Researcher: The target is a bacterial cupin domain-containing protein: MKMTTTVKNAALDGSDFAPGLREYFEYRDTGVKEATGGMYAAHVIRAVAGKEVEPLWHTHTVGFQLFFVLQGWVEFEYEDIGVVRLEKGGSAFQPPNVRHRELRHSDDLEVLEIVSPAAFATSIVEEK

The starting nanobody, numbered sequentially, is: EVQLVESGGGLVQAGGSLRLSCVASGITLSDRAMAWYRQPPGNERDWVATIMDDYTRYADSVKGRFTVSRDNAKNTLYLQMNSLEPEDTATYYCWDALDEIWGQGTLVTVSS

Structure prediction before any mutation:
């Protein structure tokens, strides 16, 4: 199957966001997963105002994972580097299986997430 | 119904080679990215390799030693593993990255 050029503009009213697994985030699809047959995925993630994060430690079985903050801010805690705050224009690369958690975020947070492969497992892990 | 069935695991000496197979039914492997993962004893699953058409990506720990490939006529994904090390000991899983389907796994044990 050959990858094809895919173009999607955002809806001006935000109607193209959909709920995901976590009640505090919604996701806007970019079409990359389908266009690449699952080699890559890219989503815009936005905060649902008034919902709070449950800061559980996680790992992901990604090969590649990048966050890039489009709006607002988010605070992560990584086992290896501690607590970090990302603001607009900030980015985080997460290696495979790094233990991390989200502590908090602004109500207006929007983040681009790029992953490869497009789907991966998430495991909740014990705090060290 | 989608099924992924891995085979070809076994006991092999360090420095040896082994080829794993993953036979798919209910999907066409050439339509999507497929991946290999491995789970060492007592550890999390680790990504090993991904293939989509002629595009391949490898974890740094296996680059140059492992090769992912497929045979579209047999709807089968392969992982050729060369220069095996004891650290390669794991259960190896086939993964359909588009539909999020795991196989049952095949155990590879590399003895020193």
């Amino acid at each position: 199957m050959k990858m094809t050029t895919t173009v999607k503009n955002a809806a001006l009213d935000g109607s193209d966001f959909a709920p995901g697994l976590r009640e505090y985030f919604e996701y806007r699809d970019t079409g990359v997963k389908e266009a690449t047959g699952g080699m890559y995925a890219a989503h815009v993630i936005r905060a649902v105002a008034g919902k709070e994060v449950e800061p559980l430690w996680h790992t992901h079985t990604v090969g590649f994972q990048l966050f890039f903050v489009l709006q607002g801010w988010v605070e992560f805690e990584y086992e290896d580097i501690g607590v970090v705050r990302l603001e607009k224009g900030g980015s985080a690369f997460q290696p495979p299986n790094v233990r991390h958690r989200e502590l908090r975020h602004s109500d207006d947070l929007e983040v681009l997430e790029i992953v490869s492969p497009a789907a991966f497992a998430t495991s909740i892990v014990e705090e060290k | 119904e989608v099924q992924l069935v891995e085979s070809g695991g076994g006991l092999v000496q360090a420095g040896g080679s082994l080829r794993l197979s993953c036979v798919a039914s209910g999907i066409t492997l050439s339509d999507r990215a497929m991946a290999w993962y491995r789970q060492p004893p007592g550890n999390e699953r680790d990504w090993v390799a991904t293939i989509m058409d002629d595009y391949t990506r490898y974890a740094d720990s296996v680059k140059g030693r492992f090769t992912v490939s497929r045979d579209n006529a047999k709807n089968t994904l392969y992982l050729q593993m060369n220069s095996l090390e004891p650290e390669d000991t794991a259960t190896y899983y086939c993964w359909d990255a588009l539909d999020e389907i795991w196989g049952q796994g095949t155990l590879v044990t590399v003895s020193s």

Modeller: All the structures and effects on binding here are computed, not measured.

Researcher: The first trial changes the binder's arginine 32 to lysine in CDR1 and methionine 52 to arginine in CDR2. What happens?

Modeller: Arg32 grazes target Gly37, while Met52 packs against target Met1, Met3, Thr36, Gly37 and Met39. The variant ranks lower than the start, with no reliable pose. That methionine-rich patch may be a poor home for a charge, though neither mutation is isolated.

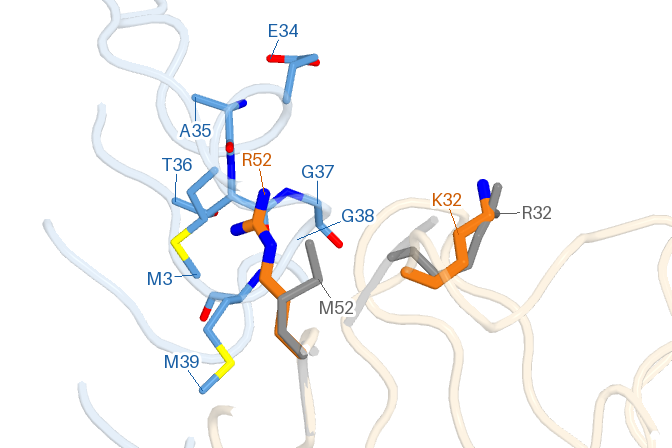
Arginine 32 to lysine and methionine 52 to arginine, overlaid on the earlier pose near target Met3, Gly37 and Met39, with old side chains gray, new ones orange and target residues blue. Throughout, dashed lines are the polar contacts of just the one model drawn; the discussion ignores those that don't recur across predictions.

Researcher: What about leucine 98 to phenylalanine in CDR3?

Modeller: Leu98 touches target Lys33 and Gly37, and its backbone hydrogen-bonds to Lys33. Predicted binding is improved, making this the running best. Phe98 keeps only the Lys33 packing, and the binder also loses Asp53's hydrogen bond to target Met1 and Ala97's contact with target Gly38. The contacts don't explain the gain.

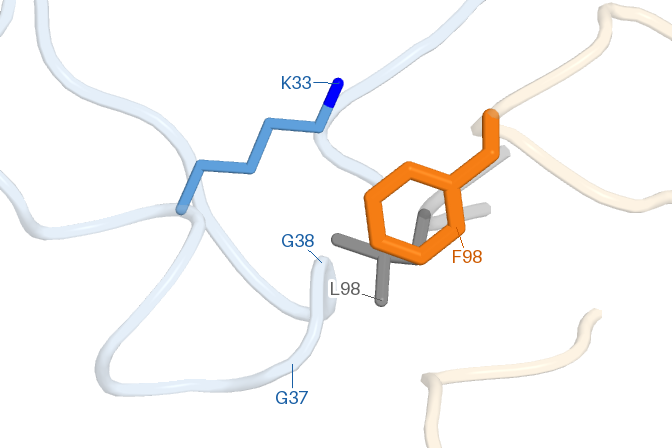
Leucine 98 to phenylalanine beside target Lys33, Gly37 and Gly38.

Researcher: With Phe98 carried forward, how does aspartate 53 to isoleucine fare?

Modeller: Asp53, in CDR2, rests against target Met1. The variant scores far below the running best and cannot be placed with confidence. In this design, the loop may accommodate a branched, nonpolar side chain poorly.

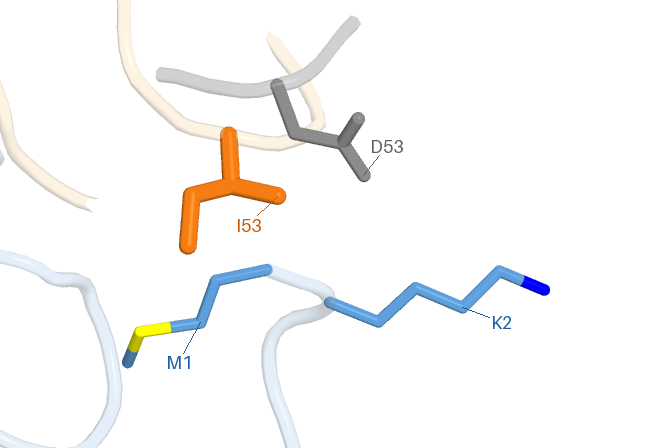
Aspartate 53 to isoleucine, overlaid on the earlier pose near target Met1 and Lys2.

Researcher: And tryptophan 95 to arginine in CDR3?

Modeller: Trp95 lies against target Ala119 and hydrogen-bonds to its backbone. This ranks far worse, leaving no dependable pose. A flexible, charged chain probably cannot replace a flat ring against that small nonpolar residue.

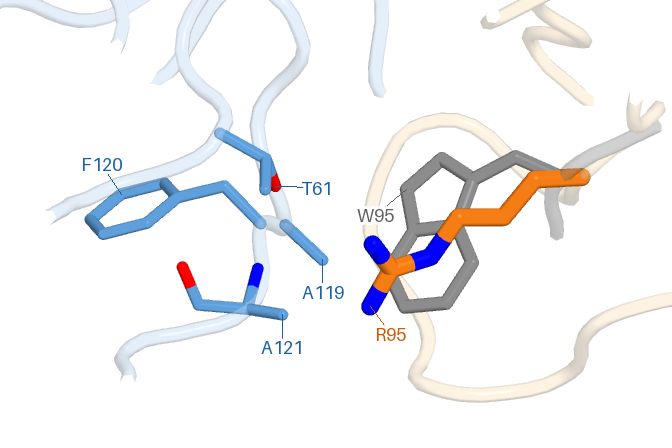
Tryptophan 95 to arginine, overlaid on the earlier pose near target Thr61, Ala119 and Phe120.

Researcher: Suppose aspartate 31 to glycine comes with aspartate 53 to glutamate?

Modeller: Asp31, in CDR1, has no steady partner, and Asp53 touches target Met1. Predicted binding is greatly reduced, and the pose is uncertain. Glycine could loosen CDR1, or the longer glutamate could fit badly.

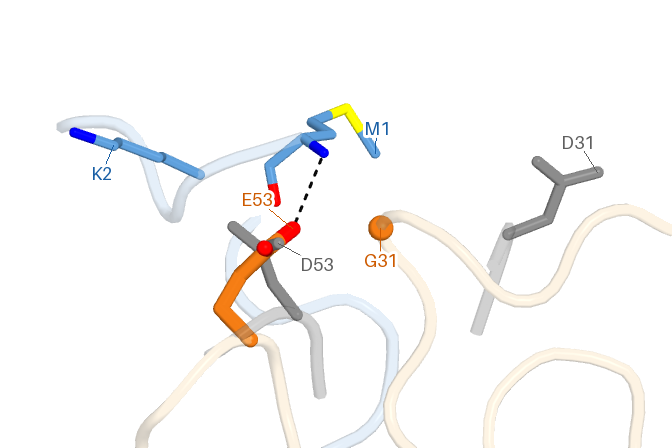
Aspartate 31 to glycine and aspartate 53 to glutamate, with target Met1 and Lys2.

Researcher: How about threonine 56 to valine plus phenylalanine 98 to aspartate?

Modeller: Thr56, in CDR2, brushes target Met39, and Phe98 leans on target Lys33. The pair ranks far lower, without a trustworthy pose. Aspartate might seem a natural partner for lysine, but lysine also has a hydrocarbon stem, and losing packing there may be costly. The valine could contribute too.

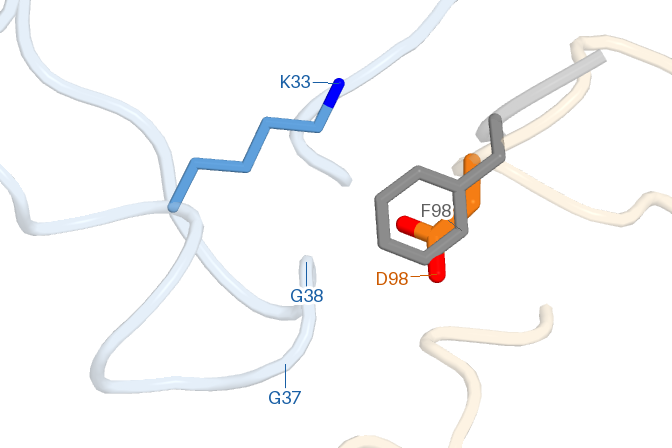
Phenylalanine 98 to aspartate, overlaid on the earlier pose near target Lys33 and Gly37.

Researcher: What comes of arginine 57 to valine with phenylalanine 98 to leucine?

Modeller: Arg57, in CDR2, skims target Met39, Tyr40, Phe64 and Ser116, while Phe98 contacts target Lys33. This scores below the running best. Val57 only grazes Met39, and binder Tyr55 loses target Met3. Leu98 regains its original contacts, as do binder Asp53 and Ala97. Leucine already ranks below phenylalanine here, so the reversion may explain the drop.

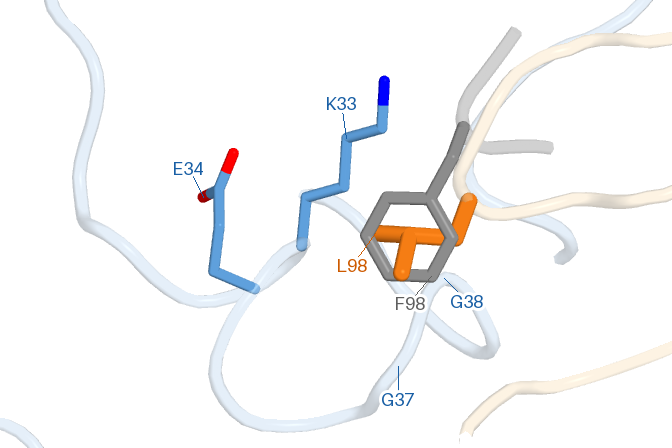
Phenylalanine 98 to leucine near target Lys33, Glu34 and Gly37, with the old binder overlaid on the new pose.

Researcher: What does alanine 33 to tyrosine do in CDR1?

Modeller: The binder's Ala33 sits against target Gly38 and Met39, with a backbone-to-backbone hydrogen bond to Gly37. The variant is predicted to bind far worse and has no convincing pose. Backbones this close probably leave no room for a ring.

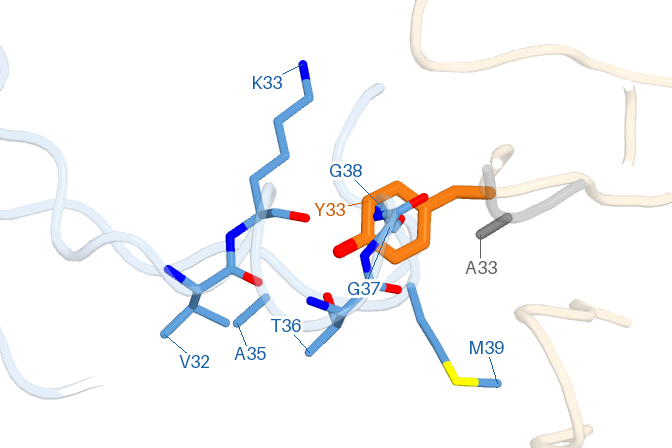
Alanine 33 to tyrosine, overlaid on the earlier pose near target Gly37, Gly38 and Met39.

Researcher: And tyrosine 55 to leucine with phenylalanine 98 to tryptophan?

Modeller: Tyr55, in CDR2, covers target Met3 and Met39, and Phe98 meets target Lys33. This ranks far worse, with its placement unresolved. Leucine may cover the methionines less well, or tryptophan may be too bulky.

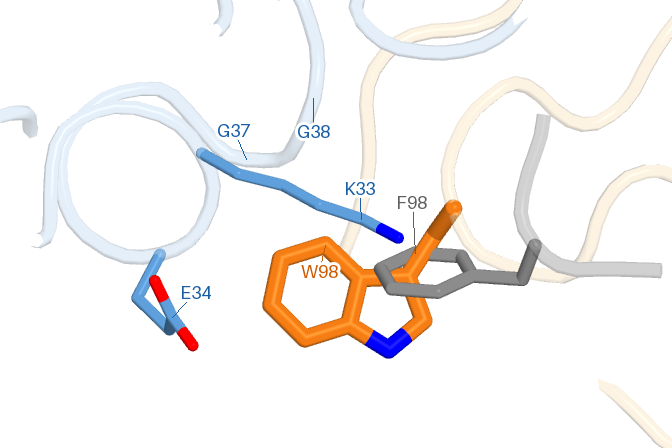
Phenylalanine 98 to tryptophan beside target Lys33, Glu34 and Gly37.

Researcher: How does alanine 33 to glycine compare with the running best?

Modeller: Binder Ala33 is tucked against target Gly38 and Met39, its backbone bonded to that of Gly37. The variant scores far below it, and its position on the target is uncertain. Glycine could still make the backbone bond, so the likelier costs are the missing methyl group and a floppier loop.

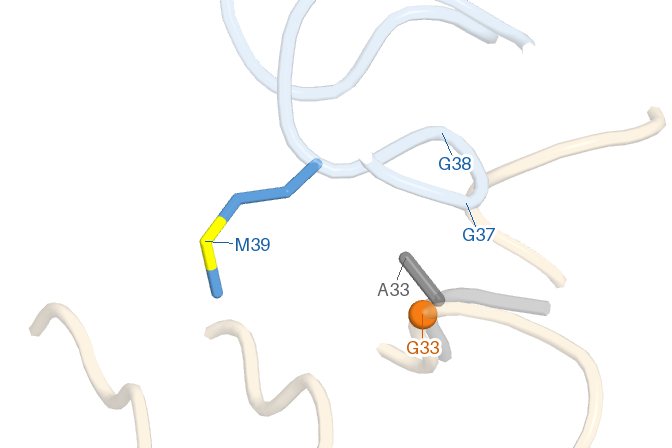
Alanine 33 to glycine beside target Gly37, Gly38 and Met39.

Researcher: What if threonine 50 to lysine accompanies phenylalanine 98 to tryptophan?

Modeller: Thr50, in CDR2, touches target Met39, and Phe98 still lies on target Lys33. Predicted binding is sharply reduced, and no reliable pose emerges. Burying lysine beside methionine is plausibly costly. Tryptophan is a suspect in both trials that contain it, but neither isolates it.

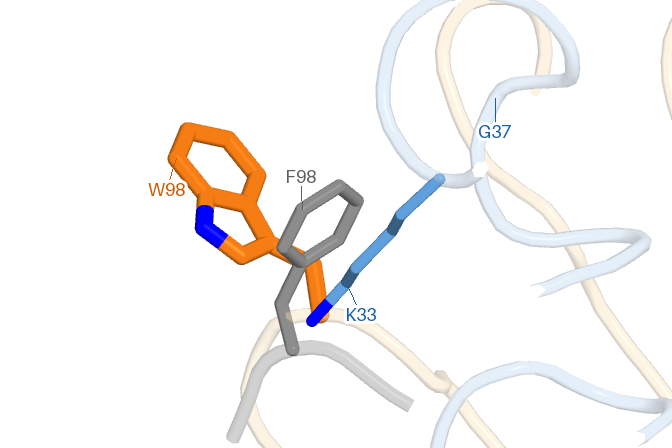
Phenylalanine 98 to tryptophan, overlaid on the earlier pose near target Lys33 and Gly37.

Researcher: And threonine 50 to aspartate with arginine 57 to valine?

Modeller: Thr50 rests on target Met39, and Arg57 lightly contacts target Met39, Tyr40, Phe64 and Ser116. The pair ranks far lower and yields no dependable pose. Aspartate would probably have to shed water against a nonpolar surface, although losing the arginine may also matter.

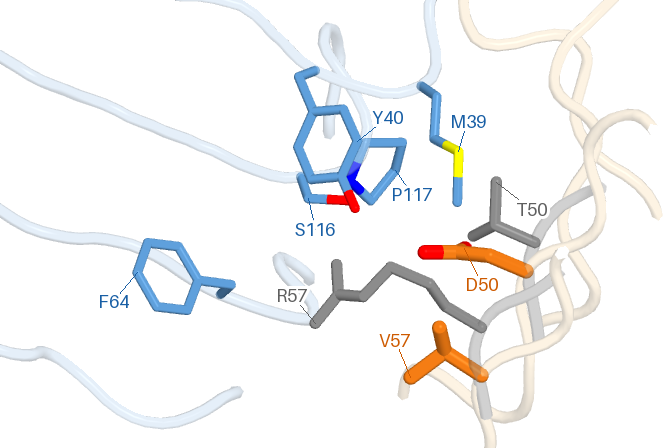
Threonine 50 to aspartate and arginine 57 to valine near target Met39, Tyr40, Ser116 and Pro117.

Researcher: What about arginine 32 to serine together with tyrosine 55 to methionine?

Modeller: Arg32 just reaches target Gly37, while Tyr55 spans target Met3 and Met39. This variant is predicted to bind far worse, with no trustworthy placement. A flexible methionine may be a poor substitute for the broad ring, but the serine's effect cannot be separated from that.

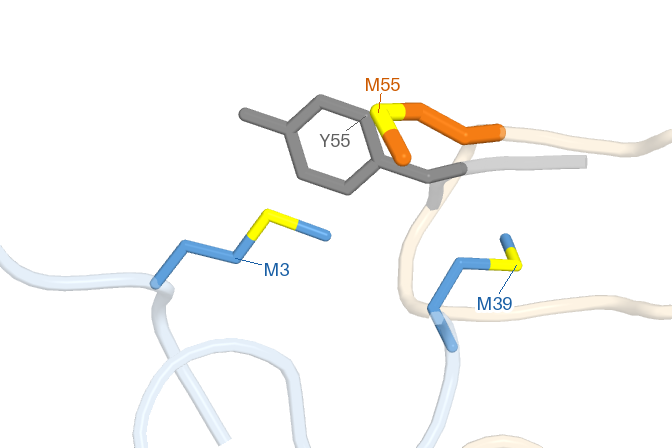
Tyrosine 55 to methionine beside target Met3 and Met39.

Researcher: How do threonine 50 to isoleucine and tryptophan 95 to phenylalanine fare?

Modeller: Thr50 contacts target Met39, and Trp95 both packs against target Ala119 and hydrogen-bonds to its backbone. The variant ranks far higher and becomes the running best. Ile50 reaches target Pro117 as well as Met39, while Phe95 keeps the Ala119 packing without the hydrogen bond. Elsewhere in the binder, Tyr37 gains contact with Pro117, Ala97 forms a backbone-to-backbone hydrogen bond with Ala119, and Asp53 no longer packs against target Met1.

Isoleucine plausibly suits the nonpolar surface between methionine and proline, and the smaller ring may let CDR3 settle closer. Either mutation, or both, could account for the gain.

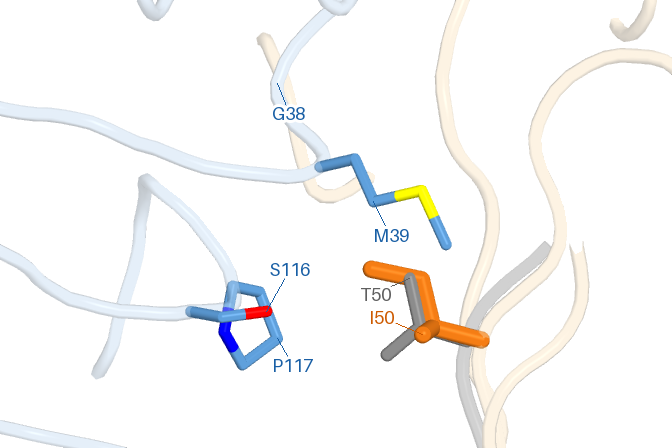
Threonine 50 to isoleucine near target Gly38, Met39, Ser116 and Pro117.

Researcher: With Ile50, Phe95 and Phe98 carried forward, what comes of tyrosine 55 to arginine plus phenylalanine 95 to leucine?

Modeller: Tyr55 lies across target Met3 and Met39, and Phe95 sits on target Ala119. This scores far below the running best, and the pose is unresolved. Two aromatic rings go at once. A charge beside the methionines could be the problem, as could leucine's smaller surface against Ala119.

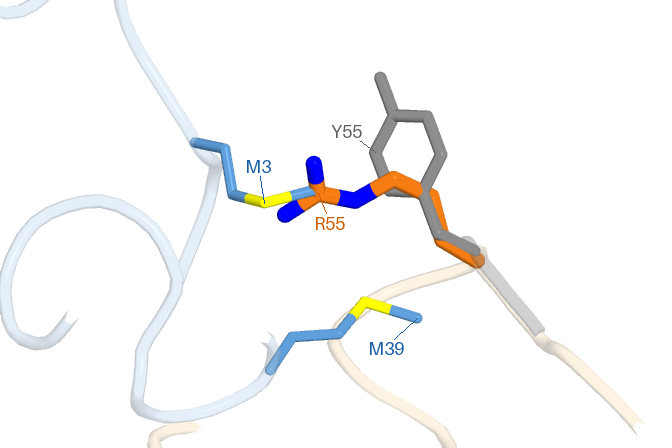
Tyrosine 55 to arginine, overlaid on the earlier pose near target Met3 and Met39.

Researcher: And alanine 97 to arginine with phenylalanine 98 to glycine, both in CDR3?

Modeller: Ala97 makes the backbone bond to target Ala119. Phe98 now touches target Lys33, Glu34 and Gly37, and its backbone hydrogen-bonds to Lys33. Predicted binding is greatly reduced, with no convincing pose. Arginine may crowd the close approach to Ala119, while glycine removes the ring and probably loosens the loop.

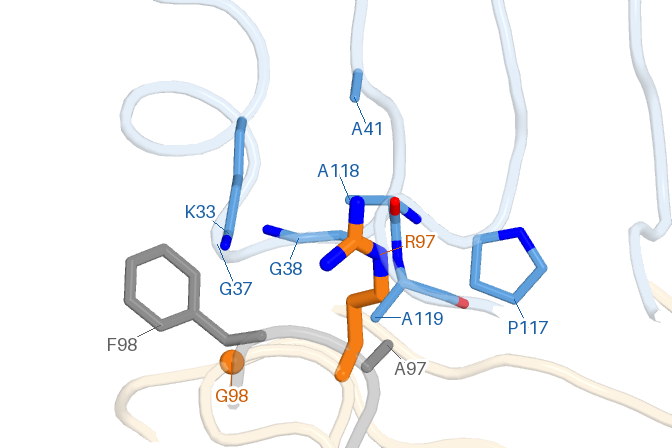
Alanine 97 to arginine and phenylalanine 98 to glycine, overlaid on the earlier pose near target Lys33, Gly37 and Ala119.

Researcher: What happens with methionine 52 to tyrosine and aspartate 53 to isoleucine?

Modeller: Met52 contacts target Met1, Met3, Thr36, Gly37 and Met39, while Asp53 brushes target Met1 and Lys2. The pair ranks better and is the new running best. Tyr52 keeps all of methionine's partners except Met1, and Ile53 packs against Met1 and Lys2. Binder Glu100 shifts from target Ala119 to Phe120, and binder Ser30 loses its backbone hydrogen bond with Met1.

Isoleucine 53 alone ranks far worse in the earlier design, so its effect seems to depend on its surroundings. It may take over the Met1 contact that Tyr52 gives up, or benefit from the mutations at 50 and 95.

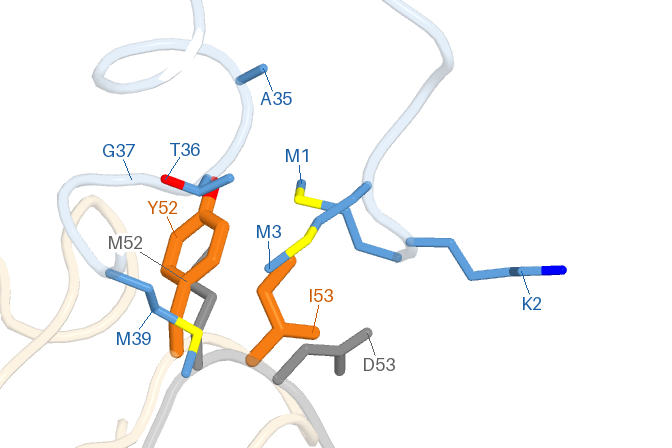
Methionine 52 to tyrosine and aspartate 53 to isoleucine near target Met1, Lys2, Met3 and Met39.

Researcher: Keeping Tyr52 and Ile53, what does aspartate 96 to tyrosine do?

Modeller: Asp96, in CDR3, grazes target Ala119. Predicted binding is about unchanged, so the running best keeps its aspartate. Tyr96 likewise only skims Ala119. Binder Arg32 gains a salt bridge with target Glu34 and packing against Gly37, and binder Asp99 gains a salt bridge with target Lys33. Such charge pairs may add little if water competes for them.

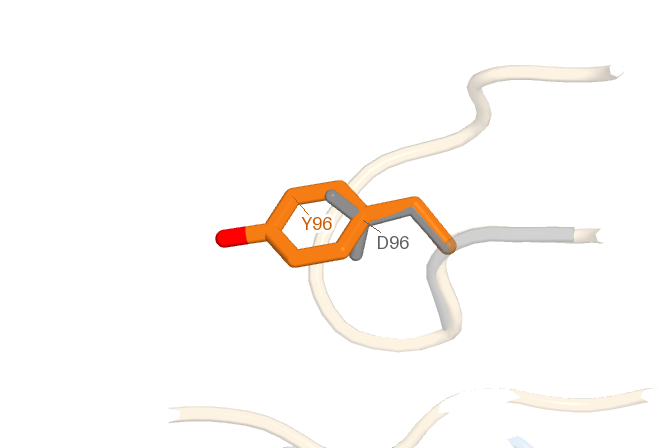
Aspartate 96 to tyrosine, with no target residue close enough to be drawn.

Researcher: Which design ranks highest overall?

Modeller: The one carrying Ile50, Tyr52, Ile53, Phe95 and Phe98. It is predicted to bind far better than the start, and its interface is modelled with confidence. Its sequence is: EVQLVESGGGLVQAGGSLRLSCVASGITLSDRAMAWYRQPPGNERDWVAIIYIDYTRYADSVKGRFTVSRDNAKNTLYLQMNSLEPEDTATYYCFDAFDEIWGQGTLVTVSS

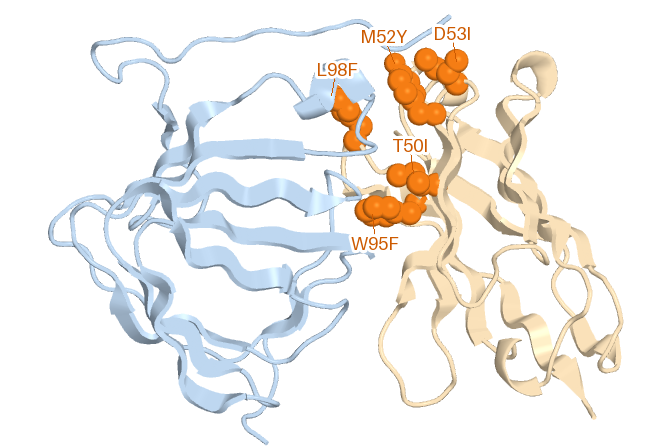
The whole final complex, with the target pale blue, the binder pale orange and the side chains that differ from the start as orange spheres.

Researcher: What does this target want from a binder?

Modeller: The predictions favor nonpolar and aromatic side chains around the target's methionines. In CDR2, that means isoleucine at 50 against target Met39 and Pro117, and tyrosines at 52 and 55 over Met3 and Met39. Isoleucine at 53 covers target Met1 and Lys2, but is favored only in the company of Ile50, Tyr52 and Phe95. In CDR3, the best design has phenylalanine at 95 against target Ala119 and at 98 against target Lys33.

Where the backbones meet, the predictions favor alanine: binder position 33 bonds to target Gly37, and 97 to target Ala119. Binder Arg57 adds a hydrogen bond to target Ser116. The unchanged framework supplies more of the interface, with Tyr37 on target Thr61 and Pro117, Trp47 on target Gly63 and Pro117, and Arg45 and Asp46 bonded to target Asn97.

The predictions disfavor both tyrosine and glycine at binder position 33, and arginine at 95. Variants with a charge at 50, 52 or 55, or without Tyr55, Ala97 or Phe98, also rank lower, although most of that evidence comes from paired mutations. Close nonpolar fit appears to count for more here than added salt bridges.